# Nanobody design against a Streptomyces NO VEIN domain-containing protein

Target, the NO VEIN domain-containing protein from Streptomyces: MGNDSLGYDFLIHDGDRTLLYEVKASTGDRGEFELGESEVERASHLRPDETYTIVYVTRVLDRTHRRITPLPNPFSAPGLAGYRLVGTAMRLRFELPPR

Starting nanobody, numbered sequentially rather than by an antibody scheme: QVKLEESGGGSVQAGGSLRLSCAASGHTFIILLMGWFRQVPGKEREGVARIEPLLDTPWYADSVRDRFTISQDNAKNTVYLQMNSLKLEDTAIYYCTLRELPSVRSGSSYIVWGQGTQVTVSS

In silico complex, binder last:
């Protein structure tokens, strides 16, 4: 059980850096996810020693065929270039790598 | 259960090189961080080099930067530590470590430790 107000699922302290990870998943191969208010707050206000990575899992219920794709912080320069907002919520679309 | 297979340790003269290997196997879901800590007897363990396998991003302790290189083979869940220009002070037990994403949500993950591999540098 995690604390939903944290804005991330997992944290690793590694030396002087803090690695934050947020897991998003799909049962299929769809390249879309929503970011909640706490995730938006956390990802948009990182300290200099922090990183925020989306760990995207496709086909999450299929242990044999699920794939894990690291995606950038949506508020970073690569994130601003690589994501597209869709709909009225913070729903982000991206291109998955070829299988 | 995740298992770490370590190899590559041994003895070498100062200025020499060694290469460590560590392969992860078992019920691995997502490996977030993999690499090495080392311990001189009587001292605390210290980080040496680690890599984020998903991002292929290395980190090095200041004492080994520019002499050691960490790399990986993602297909084999294996990391390698190339240790060049070895010094007497590099003598230690080197422990492969791994942190994985747990199967349930939590605010932290635990470290898996290998059995350790002795590296001895002599003059």

All structures here are predictions, and every outcome comes from scoring their interfaces, not from measurement.

## 1. Leu55Lys and Arg105Pro

With Leu55Lys in CDR2 and Arg105Pro in CDR3, the nanobody scores about level with the starting design, which remains the baseline. Leu55 packs against target Thr53 and Pro70, whereas lysine hydrogen-bonds to Thr53. Proline gives up Arg105's salt bridges to target Asp4 and Asp9 and finds no lasting partner, suggesting that those bridges are dispensable.

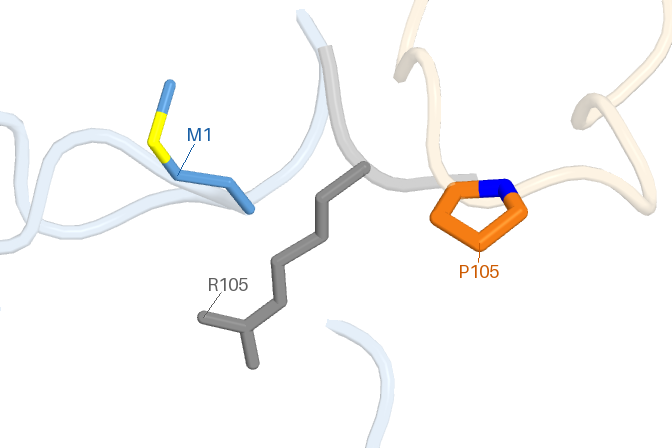
Arg105Pro near target Met1, with the old binder laid onto the new pose, the old side chain gray, the new one orange and target residues blue. Throughout, dashed lines are the polar contacts of just the one model drawn; only those that persist from model to model count as bonds in the text.

## 2. His27Tyr and Phe29Asp

The CDR1 edits His27Tyr and Phe29Asp are far inferior by the score. In the baseline, His27 only grazes target Arg63, while Phe29 rests against Arg66. Aspartate could in principle pair with arginine, but the variant cannot be placed reliably. Losing the aromatic ring may be the larger cost.

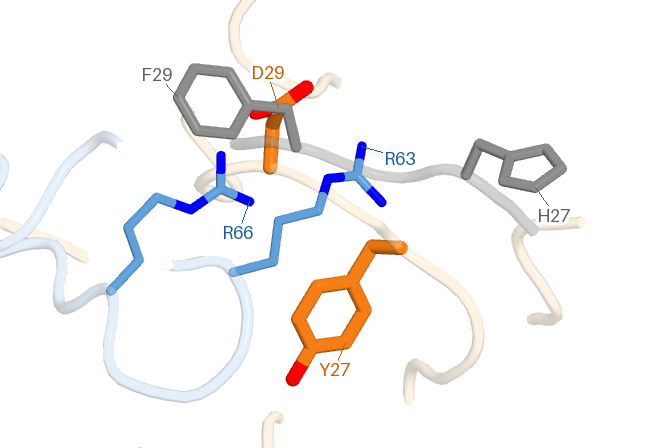
Phe29Asp and His27Tyr with target Arg63 and Arg66.

## 3. Leu33Lys and Leu55Lys

Combining Leu33Lys in CDR1 with Leu55Lys gives a much inferior score. The leucines pack against target Asp14 and the Thr53/Pro70 patch, respectively, and without them the binding mode is uncertain. Lys55 is tolerated in trial 1, so suspicion falls on Lys33, whose charge may be hard to bury even beside an aspartate.

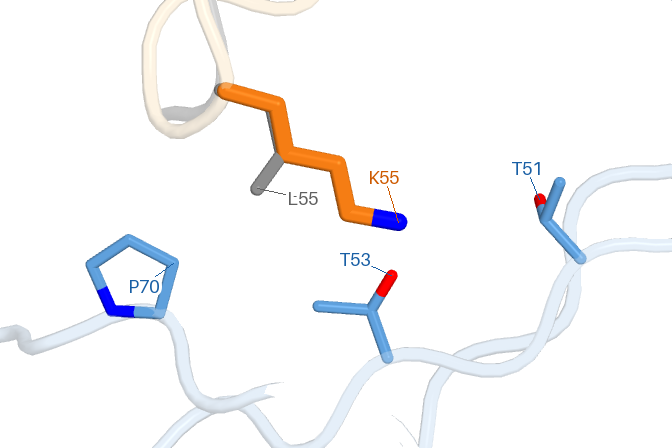
Leu55Lys laid onto the baseline pose, with target Thr51, Thr53 and Pro70.

## 4. Leu55Val and Arg99Ile

By the score, Leu55Val with Arg99Ile in CDR3 is markedly inferior. No dependable pose emerges. Valine may be too short to reach target Thr53 and Pro70 as leucine does, while isoleucine should suit Arg99's nonpolar partner, target Ile12. The pair does not separate these effects.

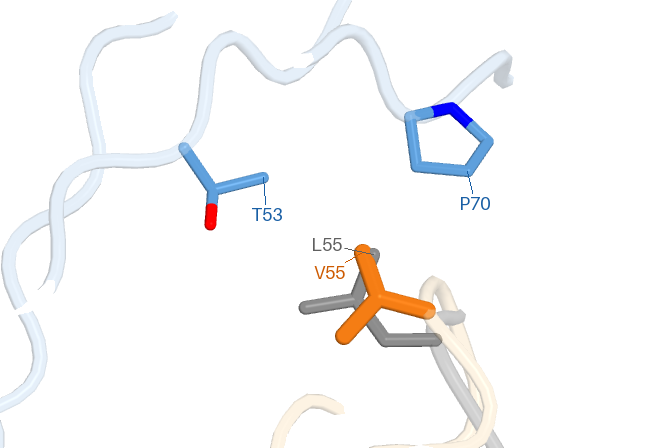
Leu55Val with target Thr53 and Pro70.

## 5. Phe29Gln and Thr57Leu

Phe29Gln and Thr57Leu leave the design far inferior by the score. Its position on the target becomes uncertain. Binder Thr57, in CDR2, has no stable contact to lose, so replacing the ring against target Arg66 with a flexible amide is the likelier cause.

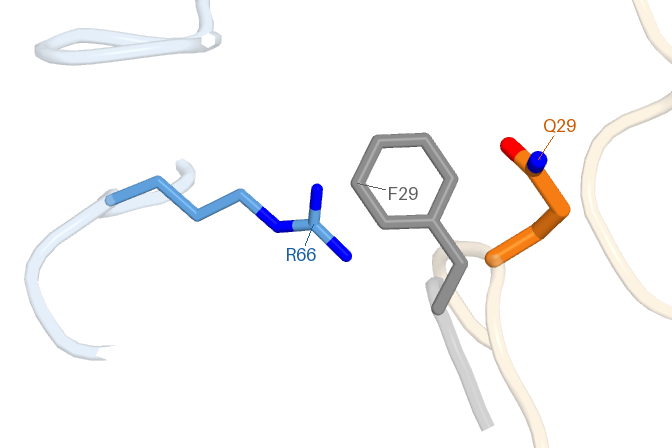
Phe29Gln laid onto the baseline pose, with target Arg66.

## 6. Ile30His and Arg50Lys

The variant carrying Ile30His in CDR1 and Arg50Lys in CDR2 is greatly inferior by the score. Ile30 makes a hydrophobic contact with target Ile68, and Arg50 forms a salt bridge with Asp14. Histidine is more polar, and lysine keeps the charge without arginine's forked hydrogen-bonding group. Either could explain why the variant finds no convincing placement.

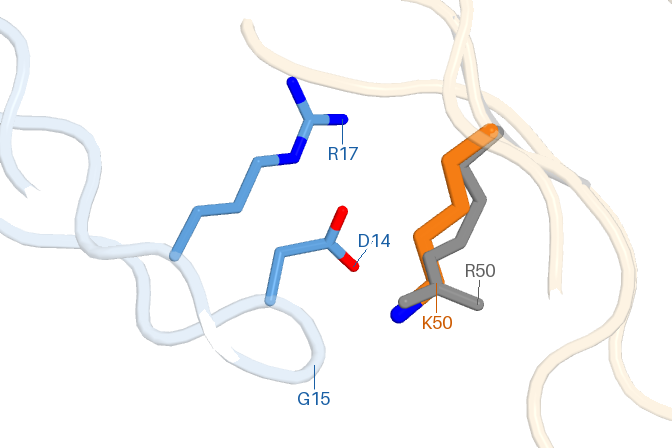
Arg50Lys laid onto the baseline pose, with target Asp14, Gly15 and Arg17.

## 7. Leu32Met and Arg105Gly

A far inferior score follows Leu32Met in CDR1 and Arg105Gly. The modelled complex is unreliable. Methionine may fit target Ile12 and Tyr21 less snugly than branched leucine. Lost salt bridges from binder position 105 are a weak explanation, since proline also removes them, but glycine could loosen CDR3.

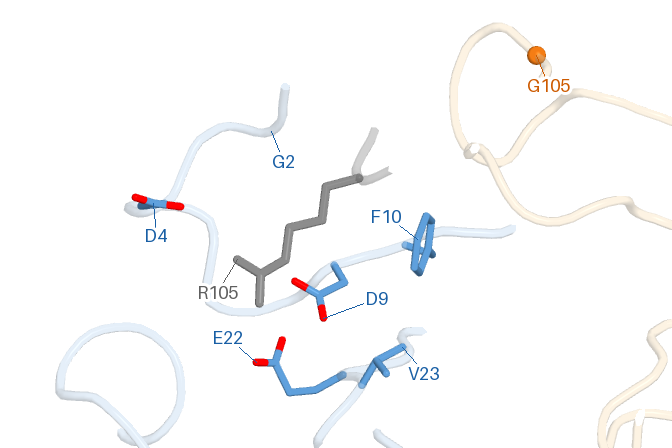
Arg105Gly laid onto the baseline pose, with target Gly2, Asp4, Asp9, Phe10, Glu22 and Val23.

## 8. Ser108Leu and Ser109Thr

Ser108Leu and Ser109Thr, both in CDR3, are superior by the score and enter the baseline. Ser108 has no regular partner and Ser109 only brushes target Ile12. Now Leu108 lightly touches target Phe10 and Thr109 packs against it, so the added nonpolar surface plausibly suits this ring.

Elsewhere, binder Phe29, Leu33 and Trp59 gain contacts with target Val57, Leu19 and Gly15, respectively. Binder Leu101 leaves target Val23, Pro102 leaves Phe10, and Arg105 loses its bridge to Asp9.

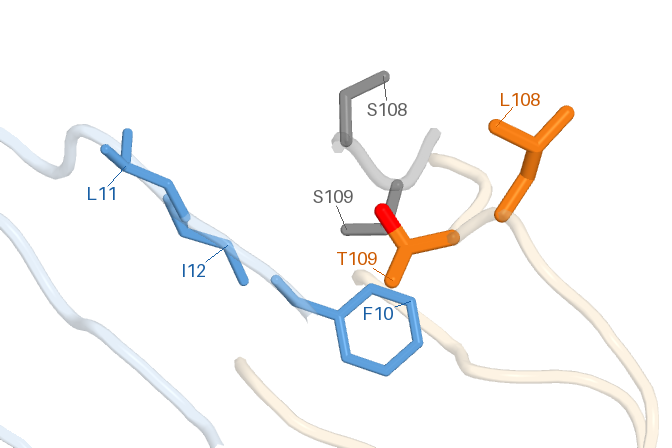
Ser109Thr and Ser108Leu with target Phe10, Leu11 and Ile12.

## 9. Arg50Lys and Glu52Phe

Against the new baseline, Arg50Lys with Glu52Phe in CDR2 is heavily inferior by the score. Glu52 forms a salt bridge with target Arg17, hydrogen-bonds to Tyr21 and packs on Leu19. Phenylalanine can supply neither polar interaction, and lysine may weaken the neighboring bridge to target Asp14. The prediction yields no trustworthy arrangement.

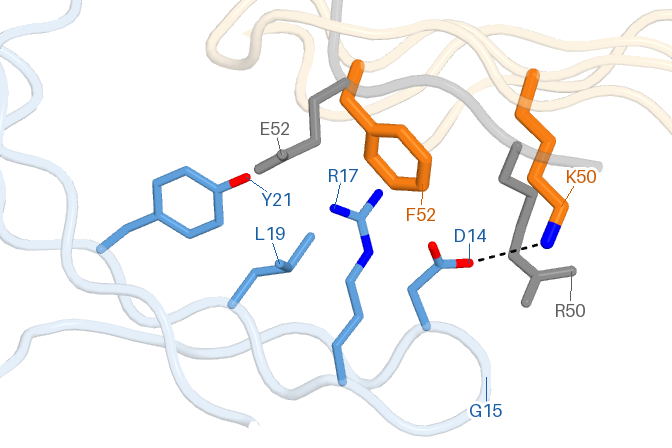
Glu52Phe and Arg50Lys with target Asp14, Gly15, Arg17, Leu19 and Tyr21.

## 10. Phe29Leu and Glu52Leu

Phe29Leu plus Glu52Leu is far inferior by the score. The pose is again in doubt. Binder Phe29 now spans target Val57, Arg66 and Ile68, an area leucine may not cover. Leu52 could suit target Leu19 but cannot replace glutamate's bonds to Arg17 and Tyr21.

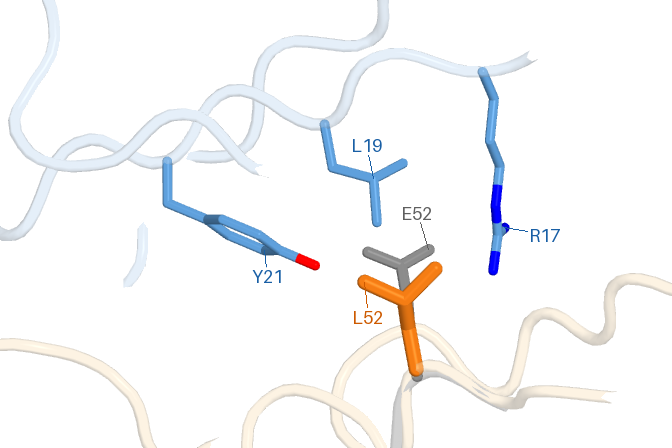
Glu52Leu laid onto the baseline pose, with target Arg17, Leu19 and Tyr21.

## 11. Leu101Asp and Leu108Trp

In CDR3, Leu101Asp and Leu108Trp produce a sharply inferior score. Leu101 packs on target Phe10 and Leu108 skims it. A carboxylate is a poor partner for that ring, and tryptophan may crowd the loop, though neither idea can be checked without a credible pose.

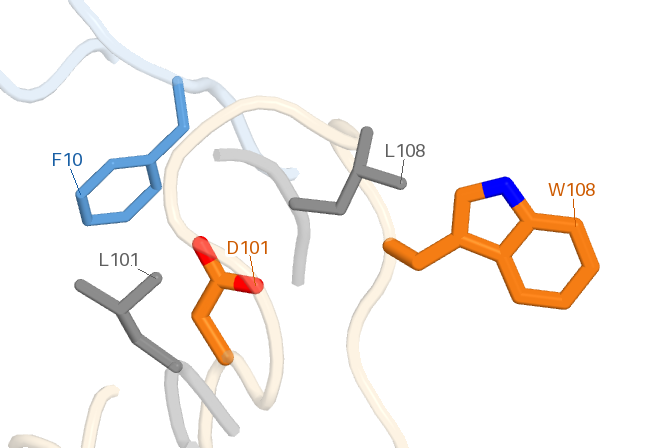
Leu101Asp and Leu108Trp with target Phe10.

## 12. Ile30Phe and Thr109Val

The score rates Ile30Phe with Thr109Val as far inferior. The variant has no well-defined placement. Valine is about threonine's size and should suit target Phe10, so a bulky ring misfitting where Ile30 meets target Ile68 seems the likelier problem.

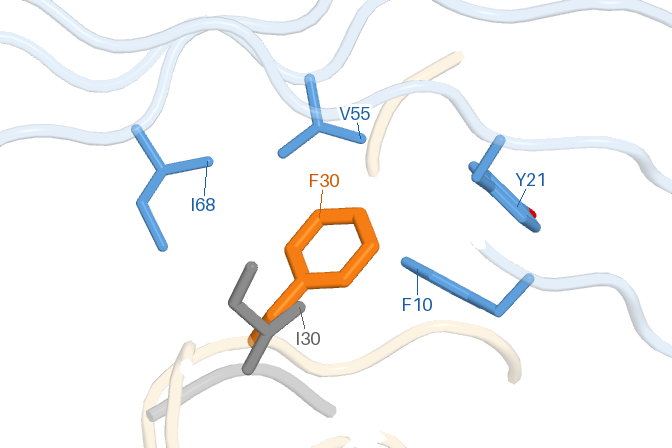
Ile30Phe with target Phe10, Tyr21, Val55 and Ile68.

## 13. Phe29Arg and Leu108Arg

Introducing Phe29Arg and Leu108Arg makes the design much inferior by the score. Its docking is unresolved. Arg29 would put positive charge beside target Arg66 and the hydrophobic Val57 and Ile68, while Arg108 would replace a nonpolar side chain at the edge of target Phe10. Both look like chemical mismatches.

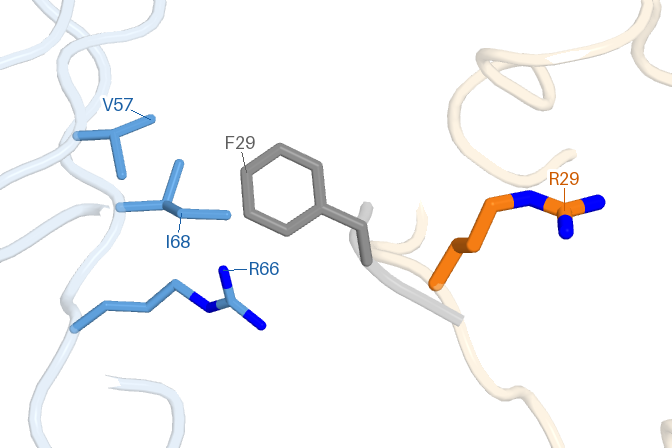
Phe29Arg with target Val57, Arg66 and Ile68.

## 14. Arg50Glu and Leu108Phe

Arg50Glu with Leu108Phe comes out far inferior by the score. Glu50 forms a salt bridge with target Arg17 but sits close to Asp14, replacing arginine's attraction with like charges. Phe108 packs on target His13, whereas leucine grazes Phe10. Repulsion at Asp14 probably outweighs the new contacts.

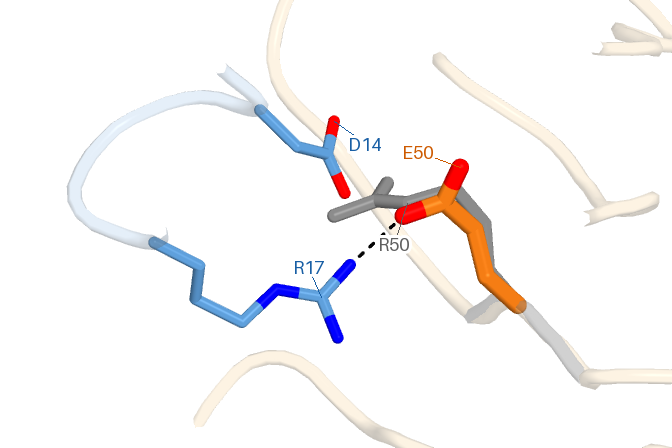
Arg50Glu with target Asp14 and Arg17, the old binder laid onto the new pose.

## 15. Thr57Arg and Arg99Ile

Together, Thr57Arg and Arg99Ile are superior by the score, and both are carried forward. Binder Thr57 only brushes target Arg17, while the longer arginine packs against and hydrogen-bonds to Thr51, despite the like charge of Arg17 nearby. Ile99 keeps the packing on target Ile12 without a charge, and binder Leu33 loses contact with Leu19.

Either edit could provide the gain. Ile99's presence here also points toward Val55 as the problem in trial 4.

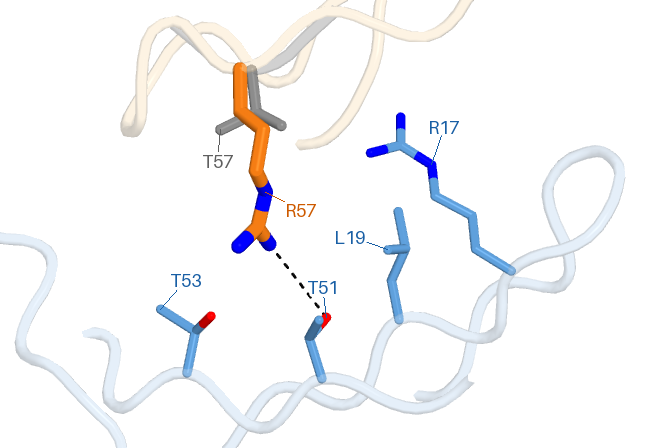
Thr57Arg with target Arg17, Leu19, Thr51 and Thr53.

## 16. Thr28Trp and Thr109Leu

Thr28Trp in CDR1 and Thr109Leu leave the score essentially unchanged, so the baseline stands. Neither side chain at binder position 28 engages the target consistently. Leu109 keeps threonine's contact with target Phe10 and adds Ile12, but this brings no net gain.

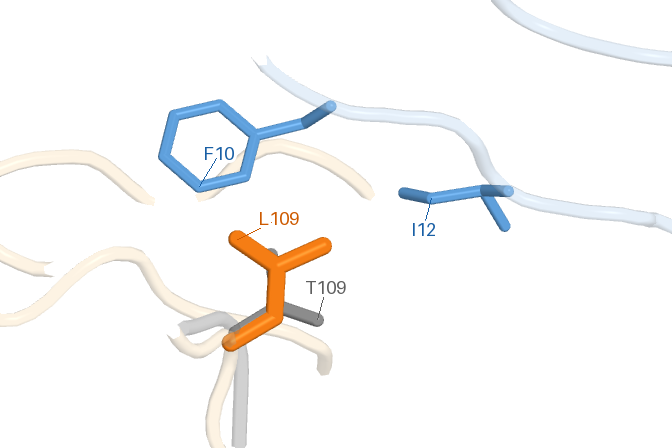
Thr109Leu with target Phe10 and Ile12.

## 17. Thr109Leu and Ile111Thr

Pairing Thr109Leu with Ile111Thr in CDR3 gives a superior score and a new baseline. Leu109 again spans the hydrophobic target residues Phe10 and Ile12, and binder Leu33 gains packing on Ile12. Binder position 111 makes no lasting contact before or after. The contacts do not clearly explain the difference from trial 16, so neither edit takes sole credit.

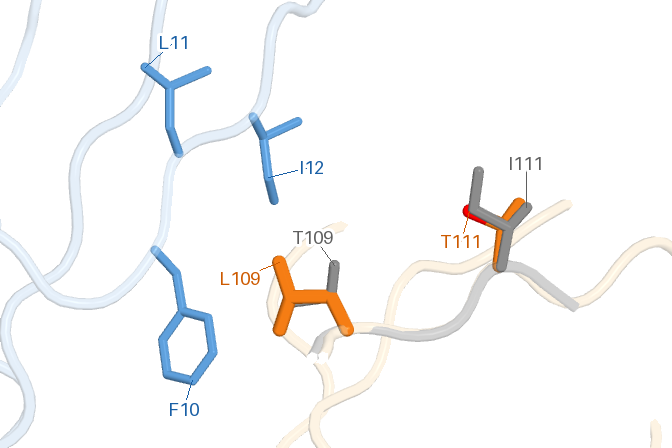
Thr109Leu and Ile111Thr with target Phe10, Leu11 and Ile12.

## 18. Leu32Tyr and Ile99Met

With Leu32Tyr and Ile99Met, the design is far inferior by the score. The prediction cannot settle on a pose. Both original residues pack on target Ile12, and Leu32 also meets Tyr21. Tyrosine may overfill this space, while flexible methionine may fit less well than isoleucine.

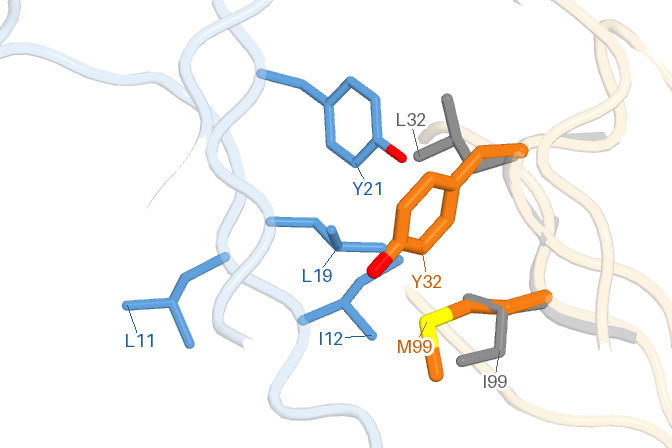
Leu32Tyr and Ile99Met laid onto the baseline pose, with target Leu11, Ile12, Leu19 and Tyr21.

## 19. Leu33Ala and Trp59Gly

Leu33Ala and Trp59Gly in CDR2 prove greatly inferior by the score. In the baseline, Leu33 packs on target Ile12, Asp14 and Leu19, whereas alanine only grazes Ile12. Trp59 lies against target Gly15 and Arg17 and hydrogen-bonds to Asp16, and glycine retains none of this. The combined loss of packing probably explains the drop.

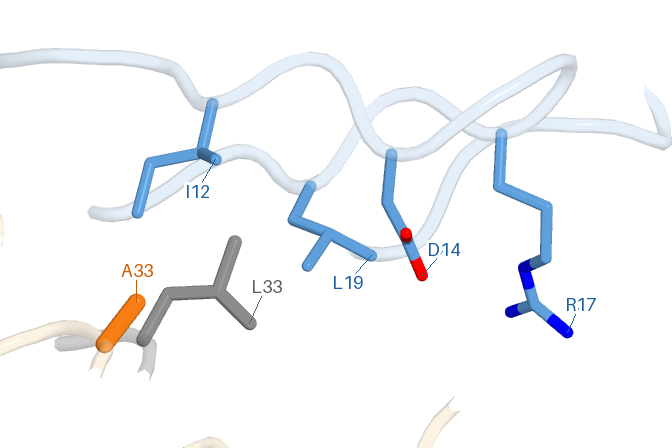
Leu33Ala with target Ile12, Asp14, Arg17 and Leu19.

## The resulting design

The best design comes from trial 17 and carries Thr57Arg, Arg99Ile, Ser108Leu, Ser109Leu and Ile111Thr. It is far superior to the start by the score, and its interface is predicted with confidence.

Final sequence: QVKLEESGGGSVQAGGSLRLSCAASGHTFIILLMGWFRQVPGKEREGVARIEPLLDRPWYADSVRDRFTISQDNAKNTVYLQMNSLKLEDTAIYYCTLIELPSVRSGLLYTVWGQGTQVTVSS

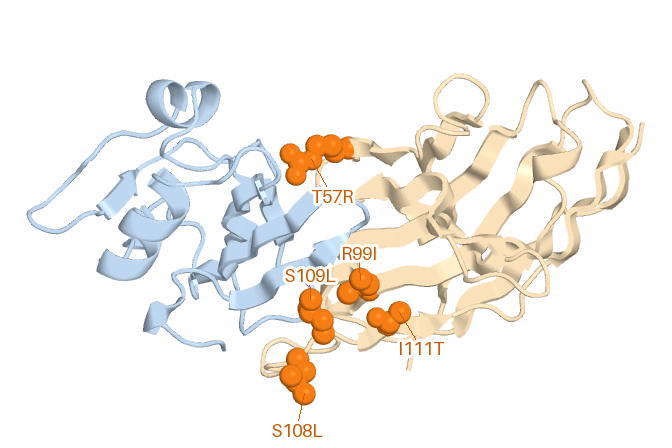
The whole final complex, with the target pale blue, the binder pale orange and side chains that differ from the start as orange spheres.

## What this target wants

The predictions favor closely fitted hydrophobic side chains on the target's strands, though paired edits make each preference an inference. Target Phe10 and Ile12 are covered by binder Leu32, Leu33, Ile99, Leu101 and Leu109. Binder Phe29 spans target Val57, Arg66 and Ile68, and every variant replacing it scores far lower. Binder Ile30, Leu54 and Leu55 extend the packing across target Ile68, Val55, Pro70 and Thr53.

Around target residues 14 to 21, the models favor matched polar groups: binder Arg50 for Asp14, Glu52 for Arg17 and Tyr21, and Trp59 along the Gly15–Asp16 loop. Binder Arg57 adds a hydrogen bond to target Thr51.

The predictions disfavor charge at binder positions 29, 33 and 101, larger rings at 30, 32 and 108, an acid facing target Asp14, hydrophobic replacements for Glu52, and trimming Leu33 and Trp59 together. Binder Arg105's salt bridges appear optional.